Editing a nanobody against a KaiB domain-containing protein

A glutamine in a loop, surrounded by arginines, marks the site where a nanobody meets its target, a KaiB domain-containing protein from an Acidobacteriota bacterium. Every structure and binding outcome here comes from computation, not measurement.

Target sequence: MLLRRILRLVHPRPAVGKTRIELVLYVSAASSHTATARRNCEALLARFDQRRVRFEVCDISRHPDRAESDGICFTPVLMKKRPLPRAYVIGDLSNTAALMDLLVSCGVDPLR

Starting nanobody: EVQLVESGGGLVQAGGSLRLSCVASGIEPDFNIRAWYRQPPGNERDWVATIAASGAVIADSVKGRFTVSRDNAKNTLYLQMNSLEPEDTATYYCWDNSRQIWGQGTLVTVSS

Folding the sequences together gives this model.
Amino acid sequence: MLLRRILRLVHPRPAVGKTRIELVLYVSAASSHTATARRNCEALLARFDQRRVRFEVCDISRHPDRAESDGICFTPVLMKKRPLPRAYVIGDLSNTAALMDLLVSCGVDPLR
Amino acid sequence: EVQLVESGGGLVQAGGSLRLSCVASGIEPDFNIRAWYRQPPGNERDWVATIAASGAVIADSVKGRFTVSRDNAKNTLYLQMNSLEPEDTATYYCWDNSRQIWGQGTLVTVSS
Repeated sequence: MLLRRILRLVHPRPAVGKTRIELVLYVSAASSHTATARRNCEALLARFDQRRVRFEVCDISRHPDRAESDGICFTPVLMKKRPLPRAYVIGDLSNTAALMDLLVSCGVDPLR
Repeated sequence: EVQLVESGGGLVQAGGSLRLSCVASGIEPDFNIRAWYRQPPGNERDWVATIAASGAVIADSVKGRFTVSRDNAKNTLYLQMNSLEPEDTATYYCWDNSRQIWGQGTLVTVSS
């Protein structure tokens, strides 16, 4: 506790003071929609500061416990895990408006 | 253990080239978002480039001079730096988005 507090004061983490969004894309490796969803999601997110966006991909066949605990019944689906409340974008993200709205609503702006 | 290790930094003459490497271990070599940042002496870390499965995004300040690529078989990210200028002098860091970790950095010094 104290050591981490001292390290934070001396060596502050880059994400301190800015809103961070955490996203999980749930997929199934067997689906052709999976590749499209990953490509579209990663292409959009790559334009943002990676320190402000946490993004991971979860294959439900490899991690069924996580899918169950998060209430995932369909793939592909993008879940905003944080900040609360949770939000979901269903489908392959061919229209990026919903994800853009999530990023902007959390104070994450595109890089130049 | 999850690690990123940068290498390839050094002293280079203005107009010269360097290739930096970032080797990841303990992380799956699947399609993930990784990035290069740099920290000039006495300044904050600035974004340089991002790479995902869908392609790369390069900061405007180095576009045309720097390129980024990845070798998934070696779990390695590369930054090719050409036409180096003294203002490119910085410690260069690799960032992995899903694990939210930095490498140790590699120092690049560009002399005039």

Numbering runs sequentially along each chain, without an antibody scheme. The glutamine is target Gln50, whose backbone hydrogen-bonds with binder Tyr37, Trp95 and Asn97. On one side lies a target helix, including Arg38 to Arg47, which the binder's CDR2 loop faces. On the other lies a strand, Val53 to Val57, which CDR3 meets. Each candidate edits the best binder so far, called the parent sequence.

1. The first candidate combines p.Ala52Gly and p.Ser54Glu in CDR2, where Ala52 rests against target Glu42 and Ser54 against target Ala43. The predicted effect on binding is negative, so the parent sequence stays. Gly52 only grazes Glu42, Glu54 lies against target Arg39 without a salt bridge, and binder Asp60 loses its backbone hydrogen bond to target Arg112. Either edit could be responsible.

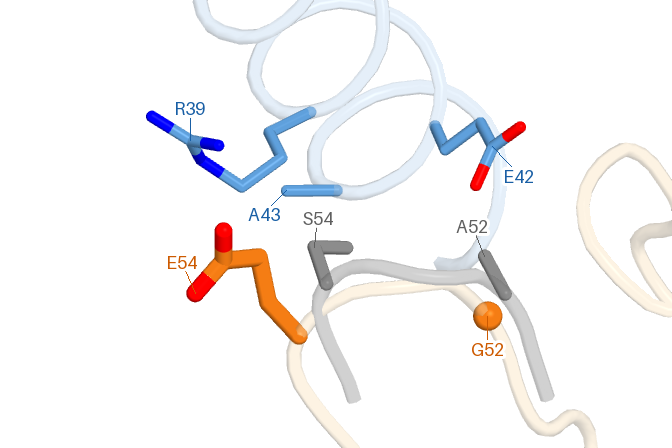
Binder edits p.Ser54Glu and p.Ala52Gly near target Arg39, Glu42 and Ala43, with old side chains gray, new ones orange and target residues blue. These views use one predicted model apiece and draw its polar contacts as dashes; a bond that most other predictions lack is treated as absent in the text.

2. The edit p.Ile33Met changes a CDR1 residue that touches target Glu42, Leu45 and Gln50. This candidate's affinity is estimated to be higher than that of the parent sequence, and Met33 is carried forward. It keeps those contacts and adds target Phe55, while binder Gln100 gains a hydrogen bond to the target's Gln50 backbone. The longer, unbranched side chain probably reaches farther into the hydrophobic patch between helix and strand.

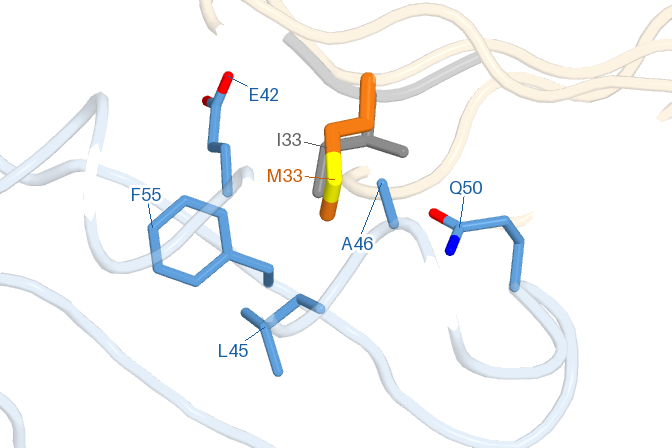
Binder edit p.Ile33Met with target Glu42, Leu45, Ala46, Gln50 and Phe55.

3. This candidate joins p.Ala52Gly, p.Val57Arg and p.Gln100Arg. Binder Ala52 touches target Glu42 and Val57 touches Ala46, while Gln100 hydrogen-bonds to Arg20 and the Gln50 backbone and lies against Arg20 and Arg54. The set is expected to improve binding, and all three edits enter the parent sequence. Arg100 hydrogen-bonds to target Thr19 and the backbones of Gln50, Arg51 and Val53, and lies along Arg51 and Arg54. Gly52 only brushes Glu42, and Arg57 contacts target Ala46 and Arg47 despite the latter's like charge. Arginine's ability to donate several hydrogen bonds makes position 100 a plausible source of the gain, though no edit is isolated.

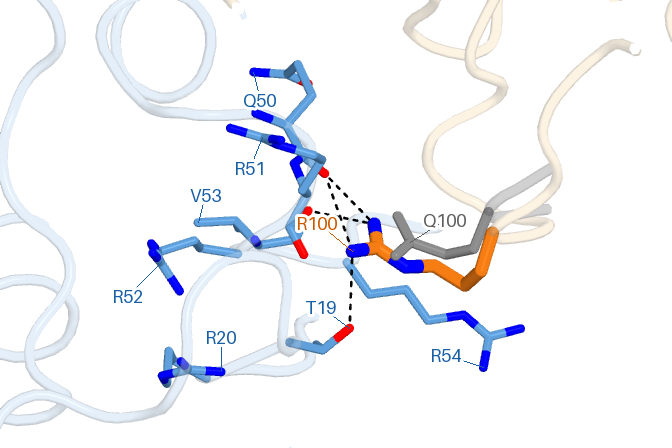
Binder edit p.Gln100Arg with target Thr19, Arg20 and Gln50 to Arg54.

4. Next come p.Ala35Val, p.Arg57Leu and p.Arg100His. Binder Ala35 touches target Gln50, Arg57 touches Ala46 and Arg47, and Arg100 bonds to Thr19 and the loop backbone. The candidate is predicted to be a large regression from the parent sequence and is dropped. His100 bonds to Thr19 and the Val53 and Arg54 backbones but no longer to Gln50 or Arg51. Val35 hardly meets Gln50, and Leu57 keeps only Ala46. Although binder Thr50 gains a bond to Gln50, Tyr37 and Trp95 lose theirs, suggesting that the center of the interface is disturbed.

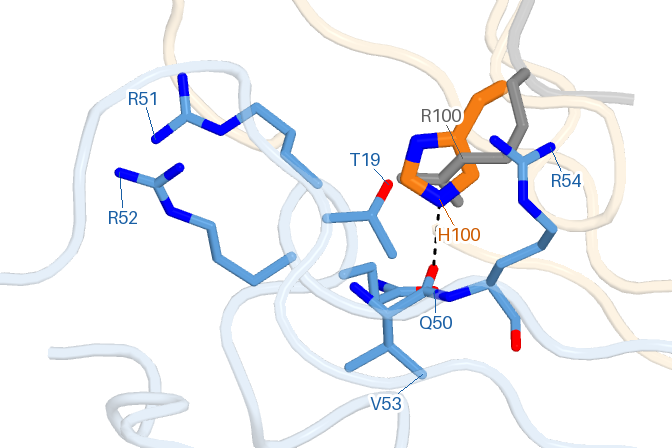
Binder edit p.Arg100His with target Thr19 and Gln50 to Arg54.

5. The edits p.Thr50Ser, p.Ala53Ser and p.Arg57Lys all fall in CDR2. Thr50 sits against target Ala46 and Gln50, Ala53 touches Arg38 and bonds through its backbone to Glu42, and Arg57 meets Ala46 and Arg47. The modelled effect on binding is strongly negative, and the edits are discarded. No reliable bound arrangement emerges, so the cause is unclear. Losing threonine's methyl group may matter, a reminder that conservative edits can still change a close fit.

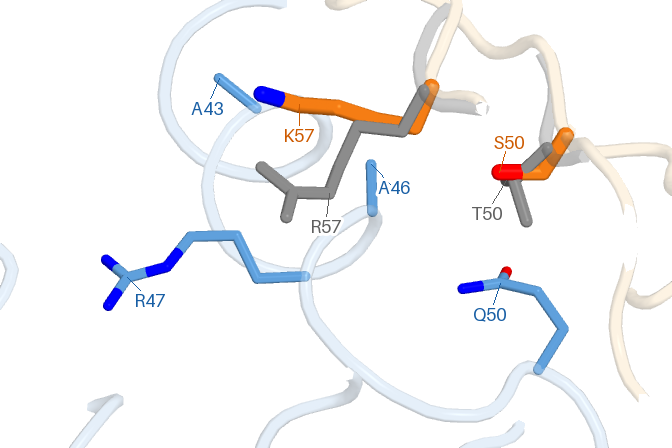
Binder edits p.Arg57Lys and p.Thr50Ser laid onto the parent's pose, with target Ala43, Ala46, Arg47 and Gln50.

6. The edit p.Phe31Tyr adds a hydroxyl to a CDR1 residue whose backbone hydrogen-bonds to target Arg38. Affinity is estimated to be close to that of the parent sequence, which keeps Phe31. Tyr31 makes the same bond and nothing more, as fits a contact that does not use the side chain.

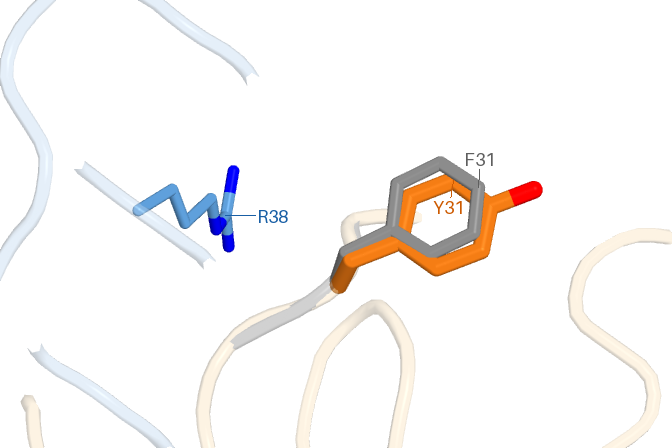
Binder edit p.Phe31Tyr beside target Arg38, with the old binder laid onto the new pose.

7. Here p.Phe31Tyr returns with p.Ala53Arg and p.Ser54Lys. Binder Phe31 and Ala53 both meet target Arg38, Ala53 also bonds to Glu42, and Ser54 now rests against Arg39. The combination is expected to weaken binding greatly and is rejected. The model cannot place this binder with confidence. Since Tyr31 alone is neutral, suspicion falls on the long, positive side chains introduced beside the target's own arginines.

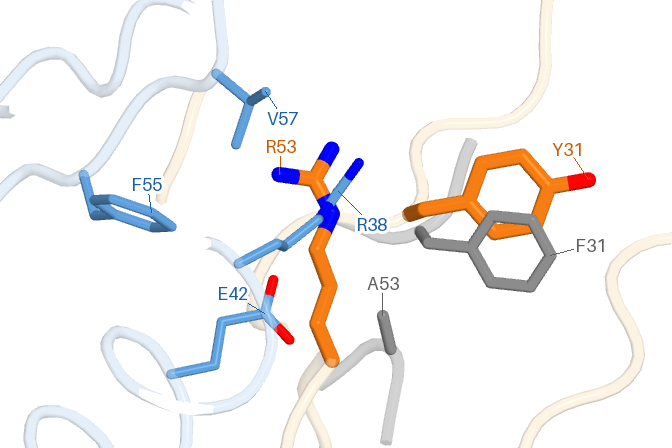
Binder edits p.Ala53Arg and p.Phe31Tyr laid onto the parent's pose, with target Arg38, Glu42, Phe55 and Val57.

8. The single edit p.Thr50Glu replaces the small binder residue nestled against target Ala46 and Gln50. It registers as a steep predicted regression, and Thr50 stays. No dependable complex is obtained. Glutamate probably brings too much length and an unpaired charge into a snug space, however many arginines the wider site offers.

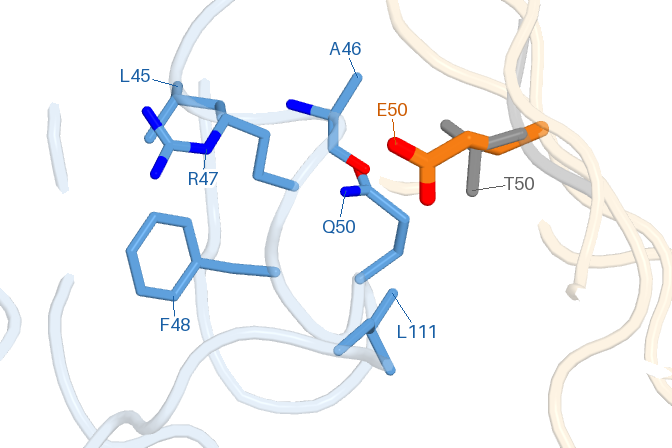
Binder edit p.Thr50Glu laid onto the parent's pose, with target Leu45 to Phe48, Gln50 and Leu111.

9. This candidate pairs p.Ser54Thr with p.Arg100Thr. Binder Ser54 touches target Arg39, and Arg100 bonds to Thr19 and the backbones of Gln50, Arg51 and Val53. The computed effect on binding is sharply negative, leaving the parent sequence in place. Thr54 keeps Arg39 and adds a backbone bond to Glu42, but Thr100 merely touches target Arg54. Threonine seems too short to reach arginine's hydrogen-bond partners, which is the likelier cause.

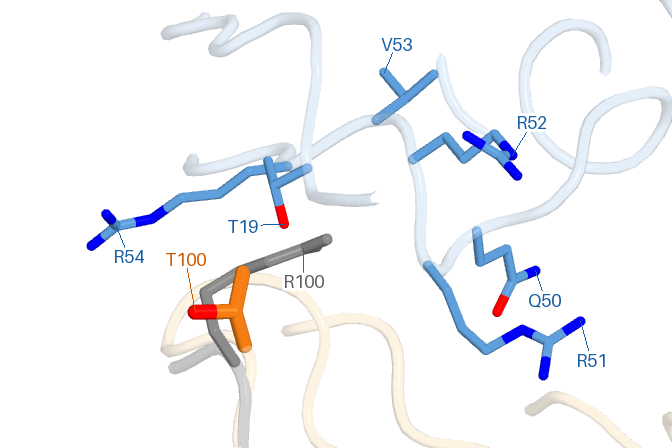
Binder edit p.Arg100Thr with target Thr19 and Gln50 to Arg54.

10. The edits are p.Thr50Asn, p.Trp95Gln and p.Ser98Tyr. Binder Thr50 touches target Ala46 and Gln50, Trp95 covers Gln50 and Arg51 while bonding to the Gln50 backbone, and Ser98 touches Glu56 and bonds through its backbone to Arg54. Affinity is estimated to be far lower than that of the parent sequence, so none is kept. With no trustworthy pose the edits cannot be separated, although two of them alter the fit around Gln50.

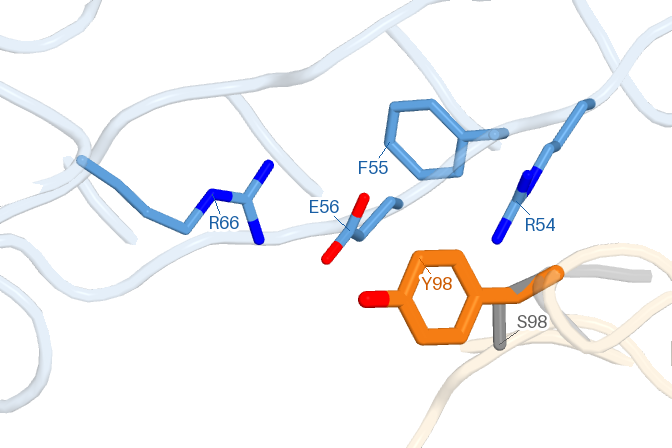
Binder edit p.Ser98Tyr laid onto the parent's pose, with target Arg54, Phe55, Glu56 and Arg66.

11. Now p.Trp95Gln stands alone, removing the ring that lies against target Gln50 and Arg51. It is expected to weaken binding severely, and Trp95 is retained. Gln95 still touches Gln50 and bonds to its backbone, but both it and binder Arg100 lose contact with Arg51. The hydrogen bond alone appears insufficient: tryptophan's broad face probably supports the arginine side chain.

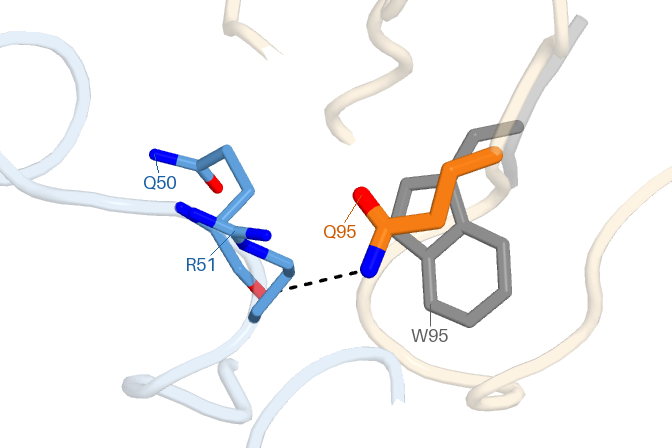
Binder edit p.Trp95Gln with target Gln50 and Arg51.

12. The pair p.Phe31Gln and p.Thr50Leu changes the binder residue whose backbone bonds to target Arg38 and the one touching Ala46 and Gln50. The prediction is a major regression, and both are set aside. The binder finds no convincing placement. Leucine may be too bulky here, and the four replacements of Thr50 together suggest a need for both its compact branched shape and its hydroxyl, although only glutamate is tested alone.

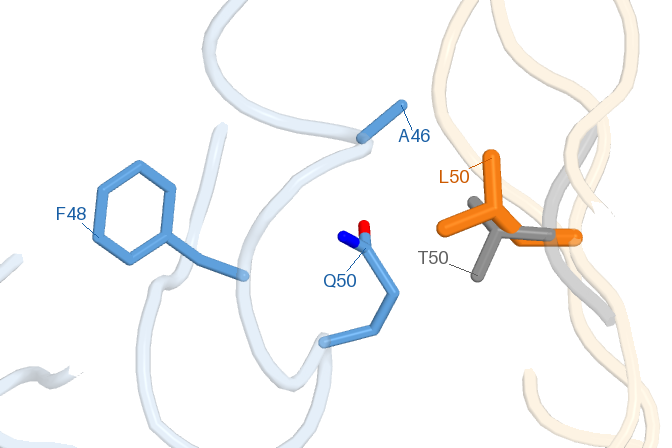
Binder edit p.Thr50Leu laid onto the parent's pose, with target Ala46, Phe48 and Gln50.

13. The edits p.Phe31Leu and p.Ser98Gly affect residues whose backbones bond to target Arg38 and Arg54, respectively; Ser98 also touches Glu56. The predicted effect on binding is heavily negative, and neither is adopted. Both backbone bonds survive, but the Glu56 contact disappears, binder Met33 trades target Phe55 for Gln50, and Ala35 loses Gln50. Glycine may loosen CDR3, though these modest shifts do not fully explain so large a drop.

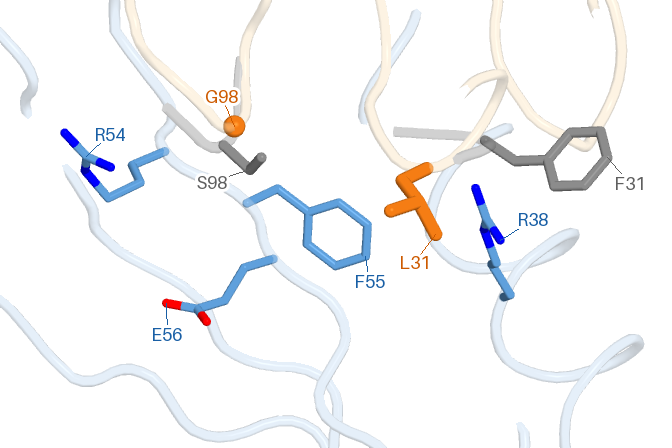
Binder edits p.Ser98Gly and p.Phe31Leu with target Arg38, Arg54, Phe55 and Glu56.

14. This candidate carries p.Ala53Pro, p.Arg57Ile and p.Arg100Met. Binder Ala53 meets target Arg38 and Glu42, Arg57 meets Ala46 and Arg47, and Arg100 bonds to Thr19 and the loop backbone. Its estimated affinity is much lower than that of the parent sequence, which stands. The pose is too uncertain to read. Proline lacks a backbone NH and methionine lacks arginine's hydrogen-bond donors, so either could cost polar contacts.

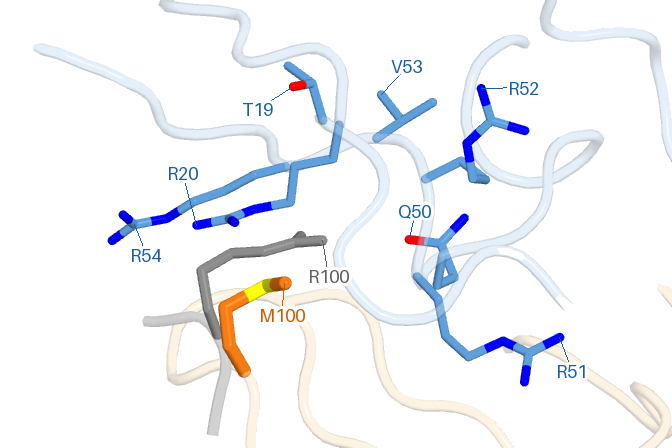
Binder edit p.Arg100Met with target Thr19, Arg20 and Gln50 to Arg54.

15. Next are p.Phe31Pro and p.Asn97Lys. The binder's Phe31 backbone bonds to target Arg38, while Asn97 bonds to the Gln50 side chain and the backbones of Gln50, Val53 and Phe55. These edits are expected to weaken binding drastically and are not kept. No credible complex results. Lysine probably cannot reproduce the short amide's role as both donor and acceptor, and proline may also distort CDR1.

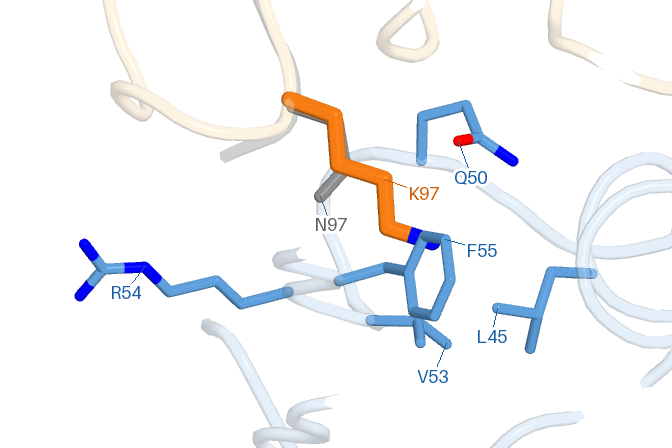
Binder edit p.Asn97Lys laid onto the parent's pose, with target Leu45, Gln50 and Val53 to Phe55.

16. The candidate combines p.Phe31Asp with p.Gly55Val. Binder Phe31 offers only its backbone bond to target Arg38, and Gly55 in CDR2 has no consistent target contact. It is a predicted improvement on the parent sequence, and both edits are carried forward. Asp31 adds a salt bridge to Arg38, Val55 settles against target Glu42 and Ala43, and binder Ser54 gains a backbone bond to Glu42. Charge pairing and fuller coverage of the helix are both plausible contributors.

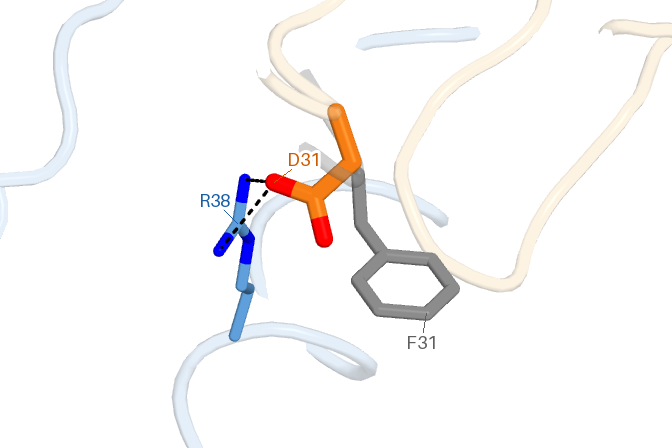
Binder edit p.Phe31Asp with target Arg38.

17. The edit p.Asp31Trp replaces the binder residue that holds target Arg38 through a salt bridge and a backbone bond. The computed effect on binding is neutral, so Asp31 remains. Trp31 keeps only the backbone bond. The salt bridge therefore looks dispensable, hinting that Val55 accounts for much of the preceding gain, though it is never tested alone.

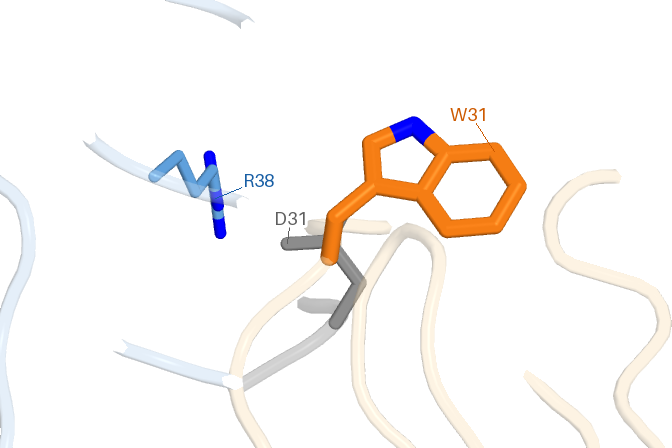
Binder edit p.Asp31Trp with target Arg38.

The best design overall is candidate 16, carrying p.Phe31Asp, p.Ile33Met, p.Ala52Gly, p.Gly55Val, p.Val57Arg and p.Gln100Arg. It is predicted to bind far better than the starting nanobody, with a confidently modelled interface.

Final nanobody: EVQLVESGGGLVQAGGSLRLSCVASGIEPDDNMRAWYRQPPGNERDWVATIGASVARIADSVKGRFTVSRDNAKNTLYLQMNSLEPEDTATYYCWDNSRRIWGQGTLVTVSS

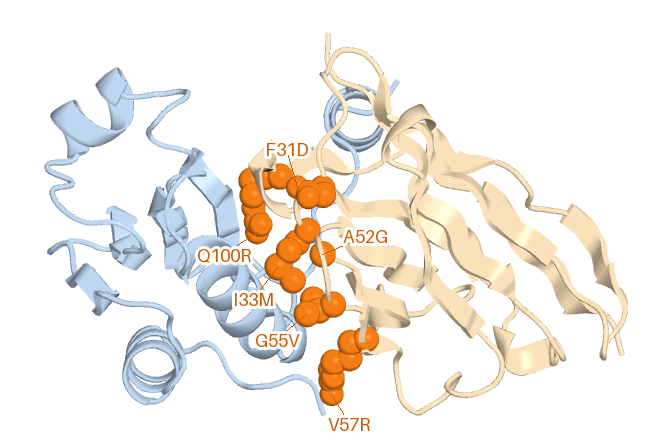
The whole final complex, with the target pale blue, the binder pale orange and side chains that differ from the start as orange spheres.

The predictions favor a binder that surrounds the target's Gln50 loop and satisfies its exposed backbone. That means a broad aromatic at binder position 95 against target Arg51, a short amide at 97 and a long hydrogen-bond donor, arginine, at 100, with Tyr37 bonding alongside. Along the helix they favor flexible, hydrophobic methionine at 33, compact threonine at 50 and probably a small hydrophobic side chain at 55. Position 31 tolerates aspartate or an aromatic while its backbone holds target Arg38.

The predictions argue against replacing Trp95 with a smaller polar residue or putting glutamate at position 50. Less directly, from combined edits, they discourage other replacements of Thr50, changes to Asn97, Ser98 or Arg100, and long positive side chains at 53 and 54. Around this arginine-rich site, they favor close fit and backbone hydrogen bonds over simply adding opposite charge.